# Reading a Binder Interface on Holo-[acyl-carrier-protein] Synthase

The target is bacterial holo-[acyl-carrier-protein] synthase, the enzyme that attaches the phosphopantetheine arm to acyl carrier protein. The site poses a mixed chemical problem: greasy strand residues lie beside threonines, a serine and charged side chains of both signs. A binder must cover the grease without stranding the polar groups or setting like charges together.

No laboratory measurements enter this account: structures and binding effects alike are computed predictions.

Target sequence: MGDFKVIGIGVDLVEVERFRKVLLRTPNIVSRLFRPSEREYAEKAGDPAERYAGRFAVKEATLKSLGLGLGAMPMYDIEVVRESSGKPTLFLHGKAFTRSEEAGVTRWELSITHTDHLAFATVVAL

Starting binder, a small protein of strands and one main helix: MEKKFDVKVEEKPDGKIVIYYHRKGEPKKKVLELDRNLGSIKLTPEEKDKIAKVVKKVLNRVFS

Computed backbone of the complex, before any changes:
Amino acid sequence: MGDFKVIGIGVDLVEVERFRKVLLRTPNIVSRLFRPSEREYAEKAGDPAERYAGRFAVKEATLKSLGLGLGAMPMYDIEVVRESSGKPTLFLHGKAFTRSEEAGVTRWELSITHTDHLAFATVVAL
Amino acid sequence: MEKKFDVKVEEKPDGKIVIYYHRKGEPKKKVLELDRNLGSIKLTPEEKDKIAKVVKKVLNRVFS
Repeated sequence: MGDFKVIGIGVDLVEVERFRKVLLRTPNIVSRLFRPSEREYAEKAGDPAERYAGRFAVKEATLKSLGLGLGAMPMYDIEVVRESSGKPTLFLHGKAFTRSEEAGVTRWELSITHTDHLAFATVVAL
Repeated sequence: MEKKFDVKVEEKPDGKIVIYYHRKGEPKKKVLELDRNLGSIKLTPEEKDKIAKVVKKVLNRVFS
């Protein structure tokens, strides 16, 4: 494996309880932000808001890794998927895919972790 | 593993969280800034340590 060029690194932190309130108070926000696969995964948890917060943190960190701001692409187009091993990775759609190709991204490395009340994501575009 | 990067998490007075990372043997630290619009959340020392360890693990994996 040759040397990697890191295109960018993004991080994001989401407070689960605040995010839960947003999910409860905003009609249709879940379907606007999250793909069916992400919703299915989150809804299987005893506390879906924790899983949604983690995936939202990944989407925000992905934008940051490309140096992009809010509105550069729909969050729905940044899909967090699980490999067969359970490792999280990304599948990009539409404008998100186009932006990543323009930036020269060929691979994503990411991590999602939780504390008692926070979700934290790290995303590296390679 | 830990030989590649040193990582530190710091809360600034304005409430922003900053993550400093530095590859051992290189002269320049690099910075990641979190923009927190979720109120005045204080990170415990344990939370800062956990975040630093995760970032370090990801960076070490990428550059392994």

In the starting model, the binder's Ile19, Leu32 and Leu34 reach from its strands to the target's Ile9, Val11, Asp12, Leu13 and Phe120. Its helix runs from Glu47, near the target's Thr115, to Phe63, near the target's Val6. This is the first current lead.

## 1. Leu32Val + Leu38Arg + Arg61Phe + Phe63Arg

What happens when a strand residue, a loop residue and two residues late in the helix change together?

Prediction: the design comes out far behind, so the current lead stays. Leu32 covers the target's Ile9 and Val11, Arg61 pairs with Glu109, and Phe63 covers Val6. The model finds no reliable placement for the variant, so its new contacts cannot be read. One possible factor is charge: Arg38 would sit near the target's Arg18.

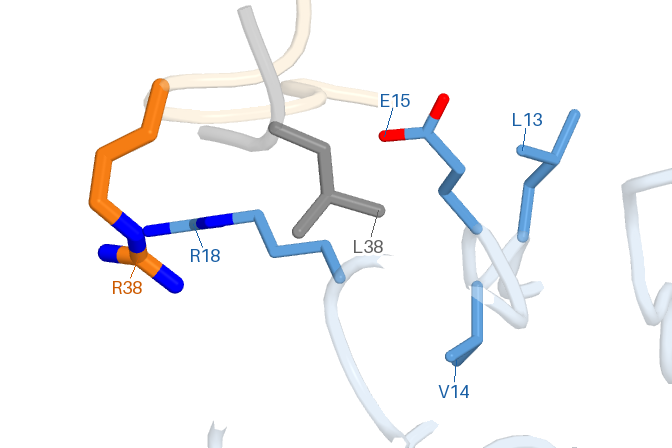
Leu38Arg on the earlier design's pose: old side chain gray, new one orange, and the target's Leu13, Val14, Glu15 and Arg18 blue. These views use one predicted model apiece and draw its polar contacts as dashes; the discussion ignores those that don't recur across predictions.

## 2. Ile51Ala + Leu59Asn

Both residues lie on the binder's helix. Can it carry a smaller side chain at one and a polar one at the other?

Prediction: this design is much less likely to bind, by the model, and the lead is unchanged. Ile51 covers the target's Phe120, while Leu59 only grazes Ile9. No trustworthy pose emerges for the pair. Alanine's smaller surface may leave Phe120 poorly covered, though the two mutations are not separated.

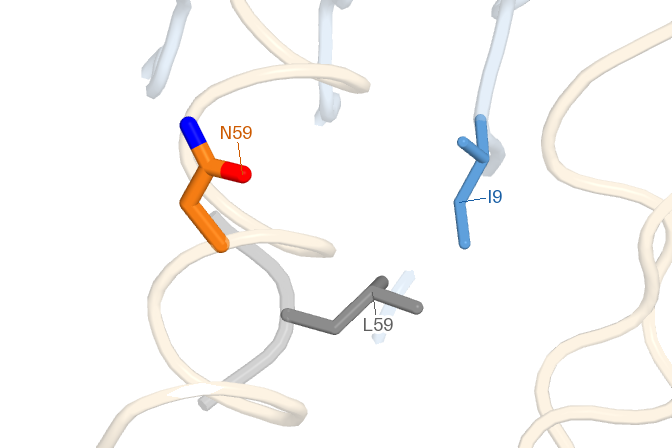
Leu59Asn on the earlier design's pose, with the target's Ile9.

## 3. Leu34Ile + Arg61Phe

How does a change of branching on the strand combine with an aromatic ring in place of a helix charge?

Prediction: the modelled interface deteriorates, plainly but not drastically, and the lead stays. Ile34 keeps Leu34's contacts with the target's Val11, Asp12 and Leu13. Phe61 still touches Glu109 but cannot form arginine's salt bridge, a likely cost. Val54 gains contact with Phe120, which evidently does not compensate.

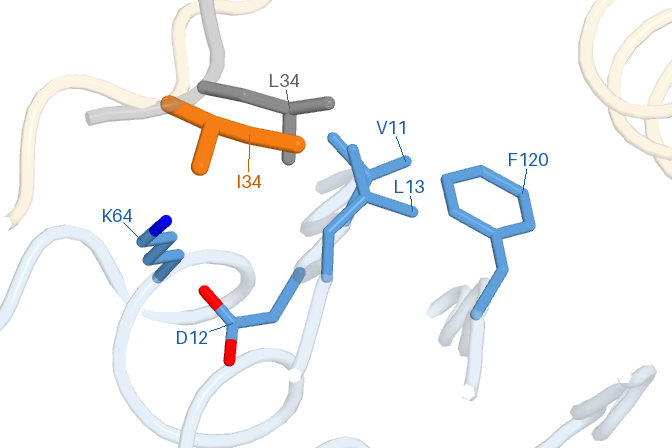
Leu34Ile, with the target's Val11, Asp12, Leu13, Lys64 and Phe120.

## 4. Leu38Asp + Ile51Val

What if the loop gains a negative charge while the helix residue loses a little bulk?

Prediction: binding is predicted to be strongly impaired, and neither mutation is kept. Leu38 has only marginal contact with the target's Leu13 and Arg18; Ile51 sits on Phe120. The variant has no dependable pose. Valine's smaller side chain may cover less of Phe120, but the contacts do not settle the cause.

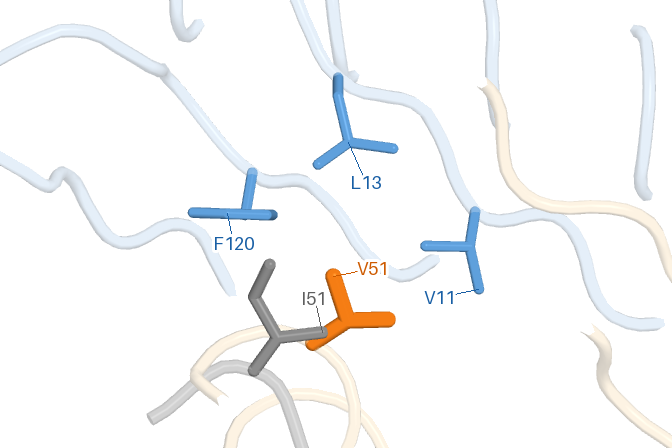
Ile51Val, with the target's Val11, Leu13 and Phe120.

## 5. Leu38Glu + Val58Met

Now the loop receives glutamate, and a helix valine becomes the longer methionine. Does the pair help?

Prediction: the design comes out ahead, and both mutations enter the current lead. Glu38 forms a salt bridge with the target's Arg18, which Leu38 barely reached. Val58 touched Thr122; Met58 also reaches Glu109, Leu110 and Val124. Elsewhere, Glu33's backbone hydrogen-bonds to Lys64, Lys50 touches Thr113, and Val62 reaches Val6. Opposite charges and added greasy contact plausibly help, in shares that remain unknown.

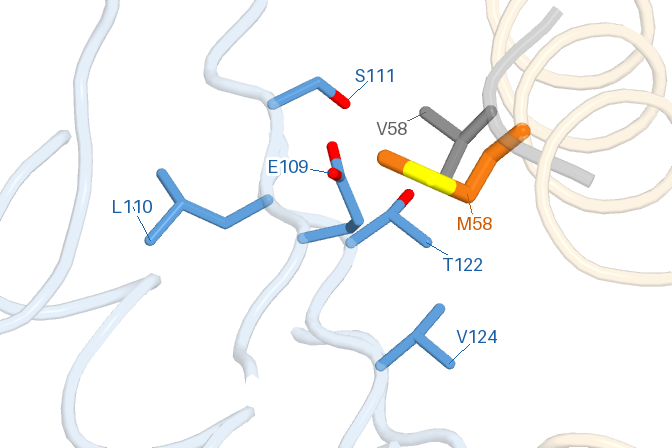
Val58Met, with the target's Glu109, Leu110, Ser111, Thr122 and Val124.

## 6. Ile41Trp + Ile51Tyr + Phe63Trp + Ser64Lys

Can larger aromatic rings in the loop and helix, plus a lysine at the chain's end, serve this site?

Prediction: the modelled interface deteriorates greatly, so the lead remains. The binder shifts to a different pose. Trp41 keeps the target's Leu13 but loses Leu118. Tyr51 trades Phe120 for Ile9, Val11 and Thr122, with a hydrogen bond to Thr122. Trp63 loses Val6 and Ile9, and Lys64 finds no steady partner. The added bulk may not fit the earlier placement.

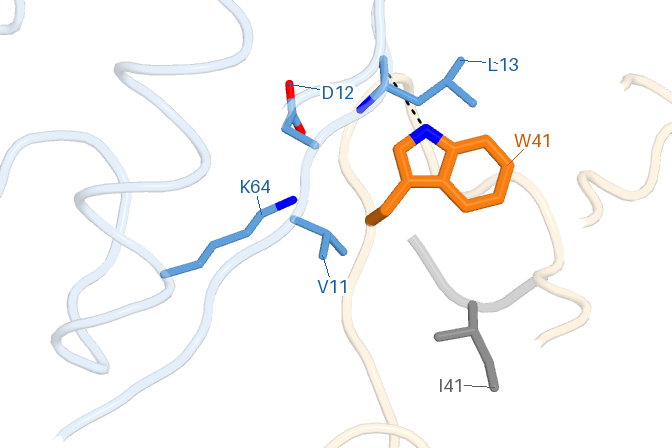
Ile41Trp, with the old binder laid onto the new pose and the target's Val11, Asp12, Leu13 and Lys64.

## 7. Val55Phe + Met58Gly

What if one helix position gains a ring while its neighbor gives up its side chain?

Prediction: the design falls far behind, and the lead stands. Val55 leaves the target's Phe120, and Phe55 meets Glu109 and Val124 in a changed pose. Gly58 keeps none of Met58's contacts with Glu109, Leu110, Thr122 and Val124. Glycine has no side chain to cover that patch, a probable contributor.

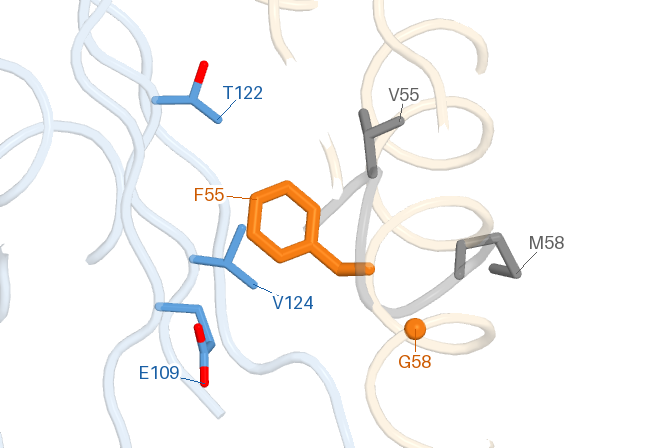
Met58Gly and Val55Phe, with the old binder laid onto the new pose and the target's Glu109, Thr122 and Val124.

## 8. Ile19Glu + Arg36Trp

Would a charge on the strand and an aromatic ring in the loop be accepted?

Prediction: binding is predicted to be severely impaired, and the lead does not change. Ile19 covers the target's Val11 and Phe120; Arg36 has no steady contact at this stage. The model cannot place the variant reliably. A charged glutamate is probably a poor match for those greasy neighbors.

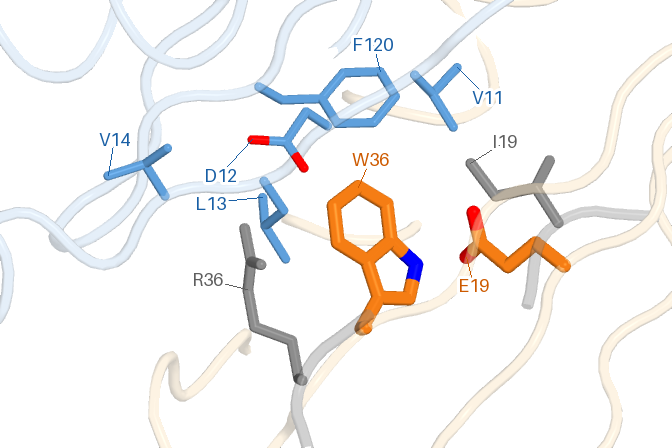
Arg36Trp and Ile19Glu on the earlier design's pose, with the target's Val11, Asp12, Leu13, Val14 and Phe120.

## 9. Ile41Pro + Val54Asn + Met58Val + Val62Ala

One loop residue and three helix residues change. Does a helix with one more polar group and two smaller side chains suit the target?

Prediction: the modelled interface improves by a large margin, and all four mutations join the lead. Val54 only packed against the target's Thr113; Asn54 hydrogen-bonds to the side chains and backbone of both Ser111 and Thr122. Val58 keeps Met58's contacts and adds Ser111. Ala62 retains Val124 and Leu126 but drops Val6 and Glu109, while Pro41 loses Leu13 and Leu118.

The loop also gains: Arg36 pairs with Glu15, Ser40 hydrogen-bonds to it, and Asn37 touches Arg18. In exchange, Ile19 loses Val11, Leu34 loses Leu13, and Glu33's backbone bond to Lys64 disappears. Better-matched polar groups may explain the gain, but no single mutation earns the credit.

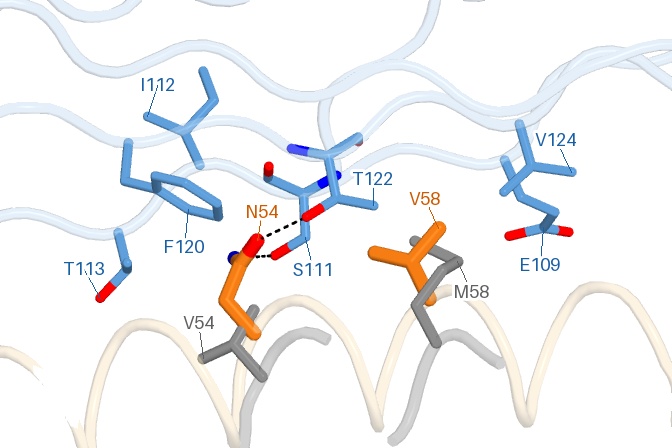
Met58Val and Val54Asn, with the target's Glu109, Ser111, Ile112, Thr113, Phe120, Thr122 and Val124.

## 10. Ile19His + Tyr21Trp + Leu43Phe + Glu47Met

What follows from changing two strand residues, a loop residue and the start of the helix?

Prediction: this variant is far less likely to bind, by the model, and the lead is retained. Ile19 sits on the target's Phe120, and Glu47 hydrogen-bonds to Thr115 while touching Leu118. Tyr21 and Leu43 are marginal. No firm pose is found. Methionine cannot replace glutamate's hydrogen bond, one possible loss among four mutations.

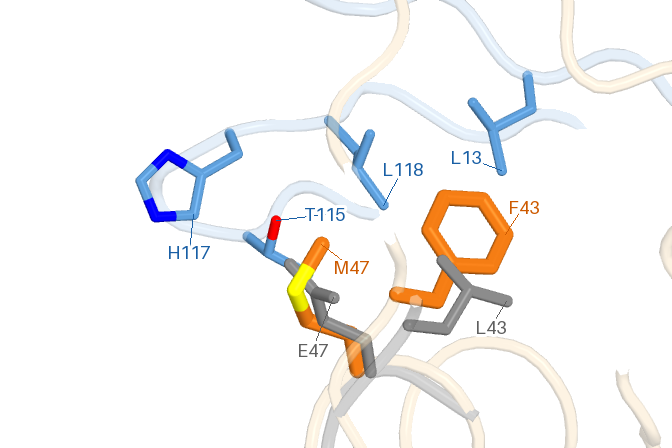
Glu47Met and Leu43Phe on the earlier design's pose, with the target's Leu13, Thr115, His117 and Leu118.

## 11. Lys30Phe + Glu46Lys + Glu47Asp + Ile51Met

How much do two residues away from the target matter when two interface residues also change?

Prediction: the design is essentially level with the lead, which stays as it was. Positions 30 and 46 lack steady target contact before and after. Asp47 preserves the hydrogen bond to the target's Thr115 and contact with Leu118. Met51 keeps Phe120 and adds Leu13; Arg36 also gains Leu13, while Leu34 loses Phe120. Similar chemistry at 47 and 51 plausibly keeps the balance.

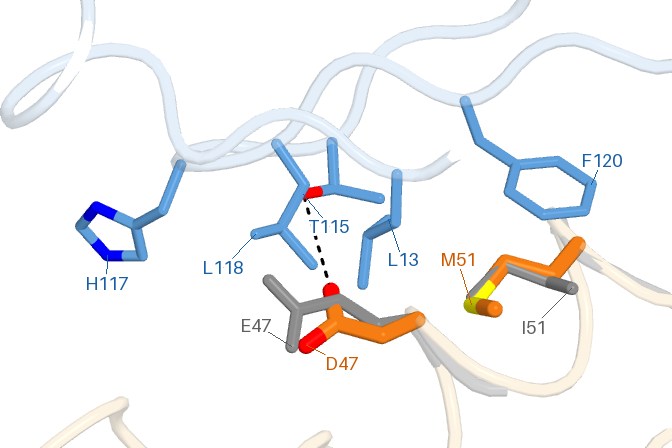
Glu47Asp and Ile51Met, with the target's Leu13, Thr115, His117, Leu118 and Phe120.

## 12. Val55Ser + Val58Tyr

Can the helix exchange two compact greasy residues for a small polar one and a large aromatic one?

Prediction: the pair is predicted to impair binding heavily, so the lead holds. Ser55 only brushes the target's Val11 and Phe120, where Val55 covered Phe120. Tyr58 loses all of Val58's steady contacts, and the pose changes. Tyrosine's bulk may be hard to fit at 58.

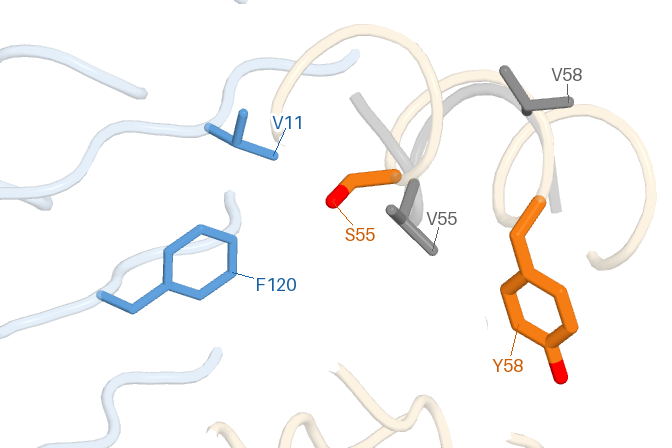
Val58Tyr and Val55Ser, with the old binder laid onto the new pose and the target's Val11 and Phe120.

## 13. Leu43Phe + Glu47Gln + Val58Ile + Leu59Glu

Three of these mutations keep the general character of the side chain; the fourth adds a charge. What is the combined effect?

Prediction: the design ends far behind, and none of the four is adopted. Leu59 covers the target's Ile9, Val58 spans Glu109 to Val124, and Glu47 holds Thr115. The variant's pose is too uncertain to show what replaces them. Charged Glu59 beside greasy Ile9 is a plausible problem, though not an isolated one.

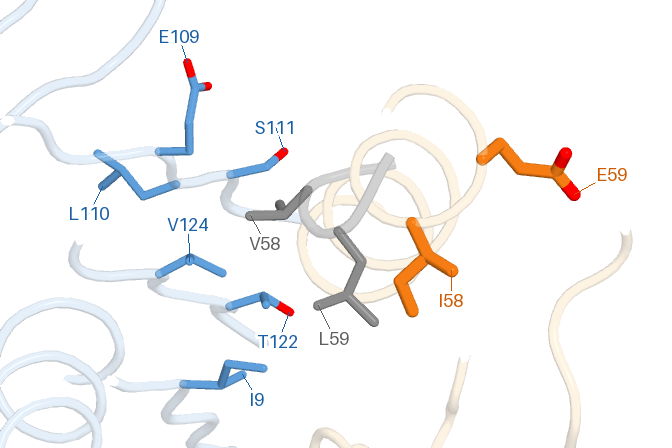
Val58Ile and Leu59Glu on the earlier design's pose, with the target's Ile9, Glu109, Leu110, Ser111, Thr122 and Val124.

## 14. Ile51Leu + Asn54Ser + Val55Leu + Phe63Tyr

All four changes lie on the helix, and each is fairly conservative. Does the interface absorb them?

Prediction: the modelled interface deteriorates sharply, and the lead remains. Leu51 still covers the target's Phe120, and Tyr63 still covers Val6. Ser54, however, keeps only a hydrogen bond to Ser111, losing those to Thr122, and Leu55 slips from Phe120 to a faint touch on Thr122. The smaller serine probably cannot match asparagine's bonding.

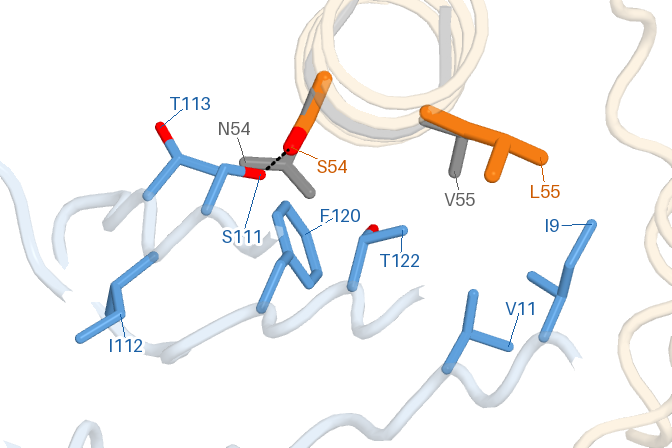
Asn54Ser and Val55Leu, with the target's Ile9, Val11, Ser111, Ile112, Thr113, Phe120 and Thr122.

## 15. Asn37Ser + Ser40Glu + Arg61His + Ala62Leu

Two loop and two helix residues change. Is more charge in the loop and more grease on the helix useful?

Prediction: the design comes out behind, by a clear but not extreme margin, and the lead is kept. Ser37 still touches the target's Arg18. Glu40 pairs with Arg18 but sits near like-charged Glu15, a possible penalty. His61 barely reaches Lys87 and Glu109. Leu62 adds Glu109 to Val124 and Leu126, while Leu59 loses Ile9.

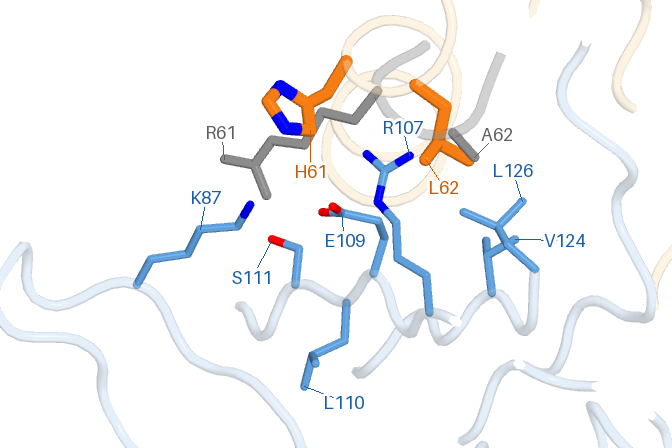
Ala62Leu and Arg61His, with the target's Lys87, Arg107, Glu109, Leu110, Ser111, Val124 and Leu126.

## 16. Asp35Ile + Glu47Asp

What if a loop charge becomes greasy and the helix glutamate becomes shorter?

Prediction: there is no meaningful change, and the current lead continues. Position 35 has no steady target contact either way. Asp47 keeps the hydrogen bond to the target's Thr115 but loses Leu118, while Lys50 gains contact with Thr115. The retained acid at 47 probably preserves the main interaction.

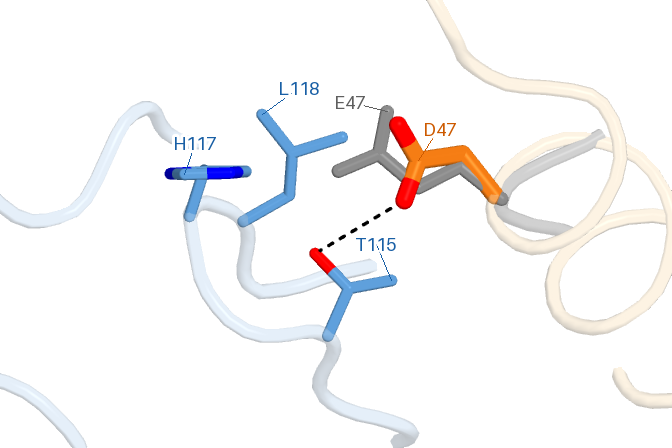
Glu47Asp, with the target's Thr115, His117 and Leu118.

## 17. Tyr21Phe + Leu34Gly + Val55Ala + Ser64Gly

Can the strand and helix give up side-chain bulk if Phe21 is introduced nearby?

Prediction: binding is predicted to suffer badly, and the lead stays. Phe21 gains the target's Ile9, but Gly34 loses Val11, Asp12 and Phe120. Ala55 leaves Phe120 for a faint touch on Thr122. Glu47 also loses Leu118, and Leu59 loses Ile9; position 64 contributes nothing steady. Lost greasy surface at 34 and 55 is a likely factor.

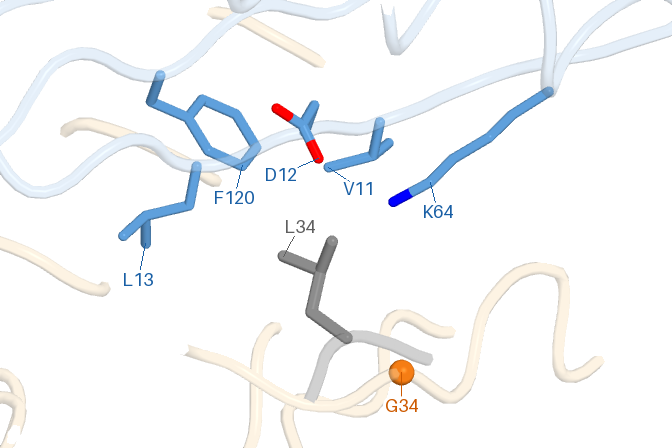
Leu34Gly, with the target's Val11, Asp12, Leu13, Lys64 and Phe120.

## 18. Ile19His + Leu32Ala + Asn37Arg + Ile51Val

What happens when two strand residues, a loop residue and a helix residue change at once?

Prediction: the design drops far behind, leaving the lead intact. His19 moves from the target's Phe120 to Val11, Ala32 loses Ile9, and Val51 keeps Phe120. Arg37 still touches Arg18, now with like charges close together, a plausible strain. Val31 gains Ile9 and Arg36 gains Leu13, but Leu34 loses Phe120 and Ala62 loses Val124.

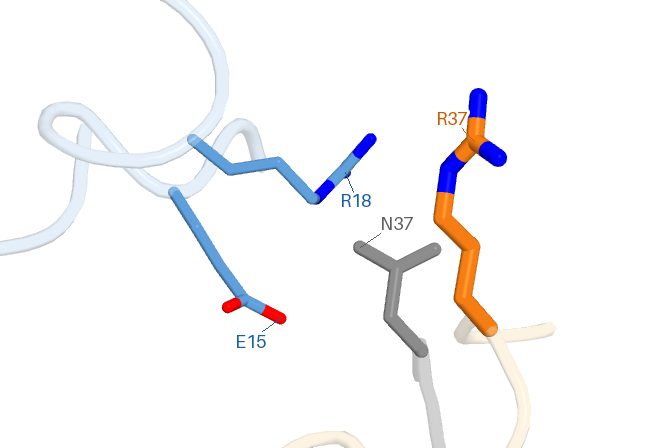
Asn37Arg, with the target's Glu15 and Arg18.

## The final design

The overall best is the lead formed in design 9, carrying Leu38Glu, Ile41Pro, Val54Asn, Val58 restored by way of methionine, and Val62Ala. It is predicted to be far better than the start, with a confidently modelled interface.

Final binder sequence: MEKKFDVKVEEKPDGKIVIYYHRKGEPKKKVLELDRNEGSPKLTPEEKDKIAKNVKKVLNRAFS

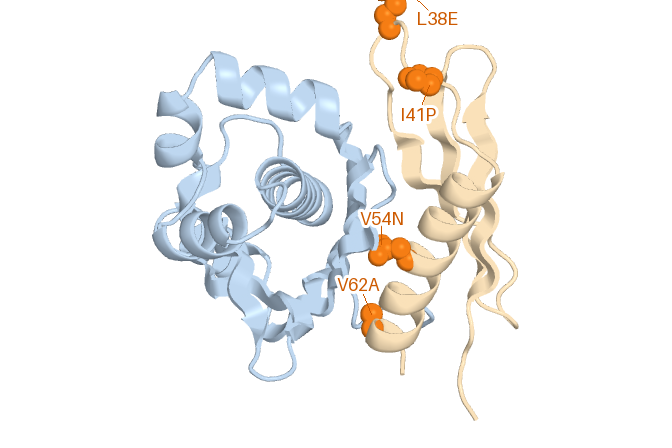
The whole final complex, target pale blue and binder pale orange, with side chains that differ from the start as orange spheres.

## What this target wants from a binder

The predictions favor greasy side chains at binder positions 19, 32, 34, 51, 55 and 59, facing the target's Ile9, Val11 and Phe120. Polar, charged or sharply trimmed replacements there all occur in losing combinations. Shape matters too: Val55 is favored over the larger Phe and Leu tried, while Met51 is tolerated.

Position 58 favors compact Val; Met also works, but Gly, Tyr and Ile appear only in designs that fall behind. Small Ala62 suits the target's Val124 and Leu126. Asn54 stands out for its hydrogen bonds to Ser111 and Thr122, and an acid at 47 holds Thr115. Arg61 is worth keeping near Glu109, despite Lys87 nearby.

In the loop, Arg36 and Ser40 suit the target's Glu15, and uncharged Asn37 suits Arg18. Glu38 pairs with Arg18 when introduced, but that contact is not evident in the final model, so its value is less certain. Avoid charge on the greasy patch, like charges face to face, and oversized rings on the helix. Because most mutations arrive in groups, these remain preferences, not proven rules for single positions.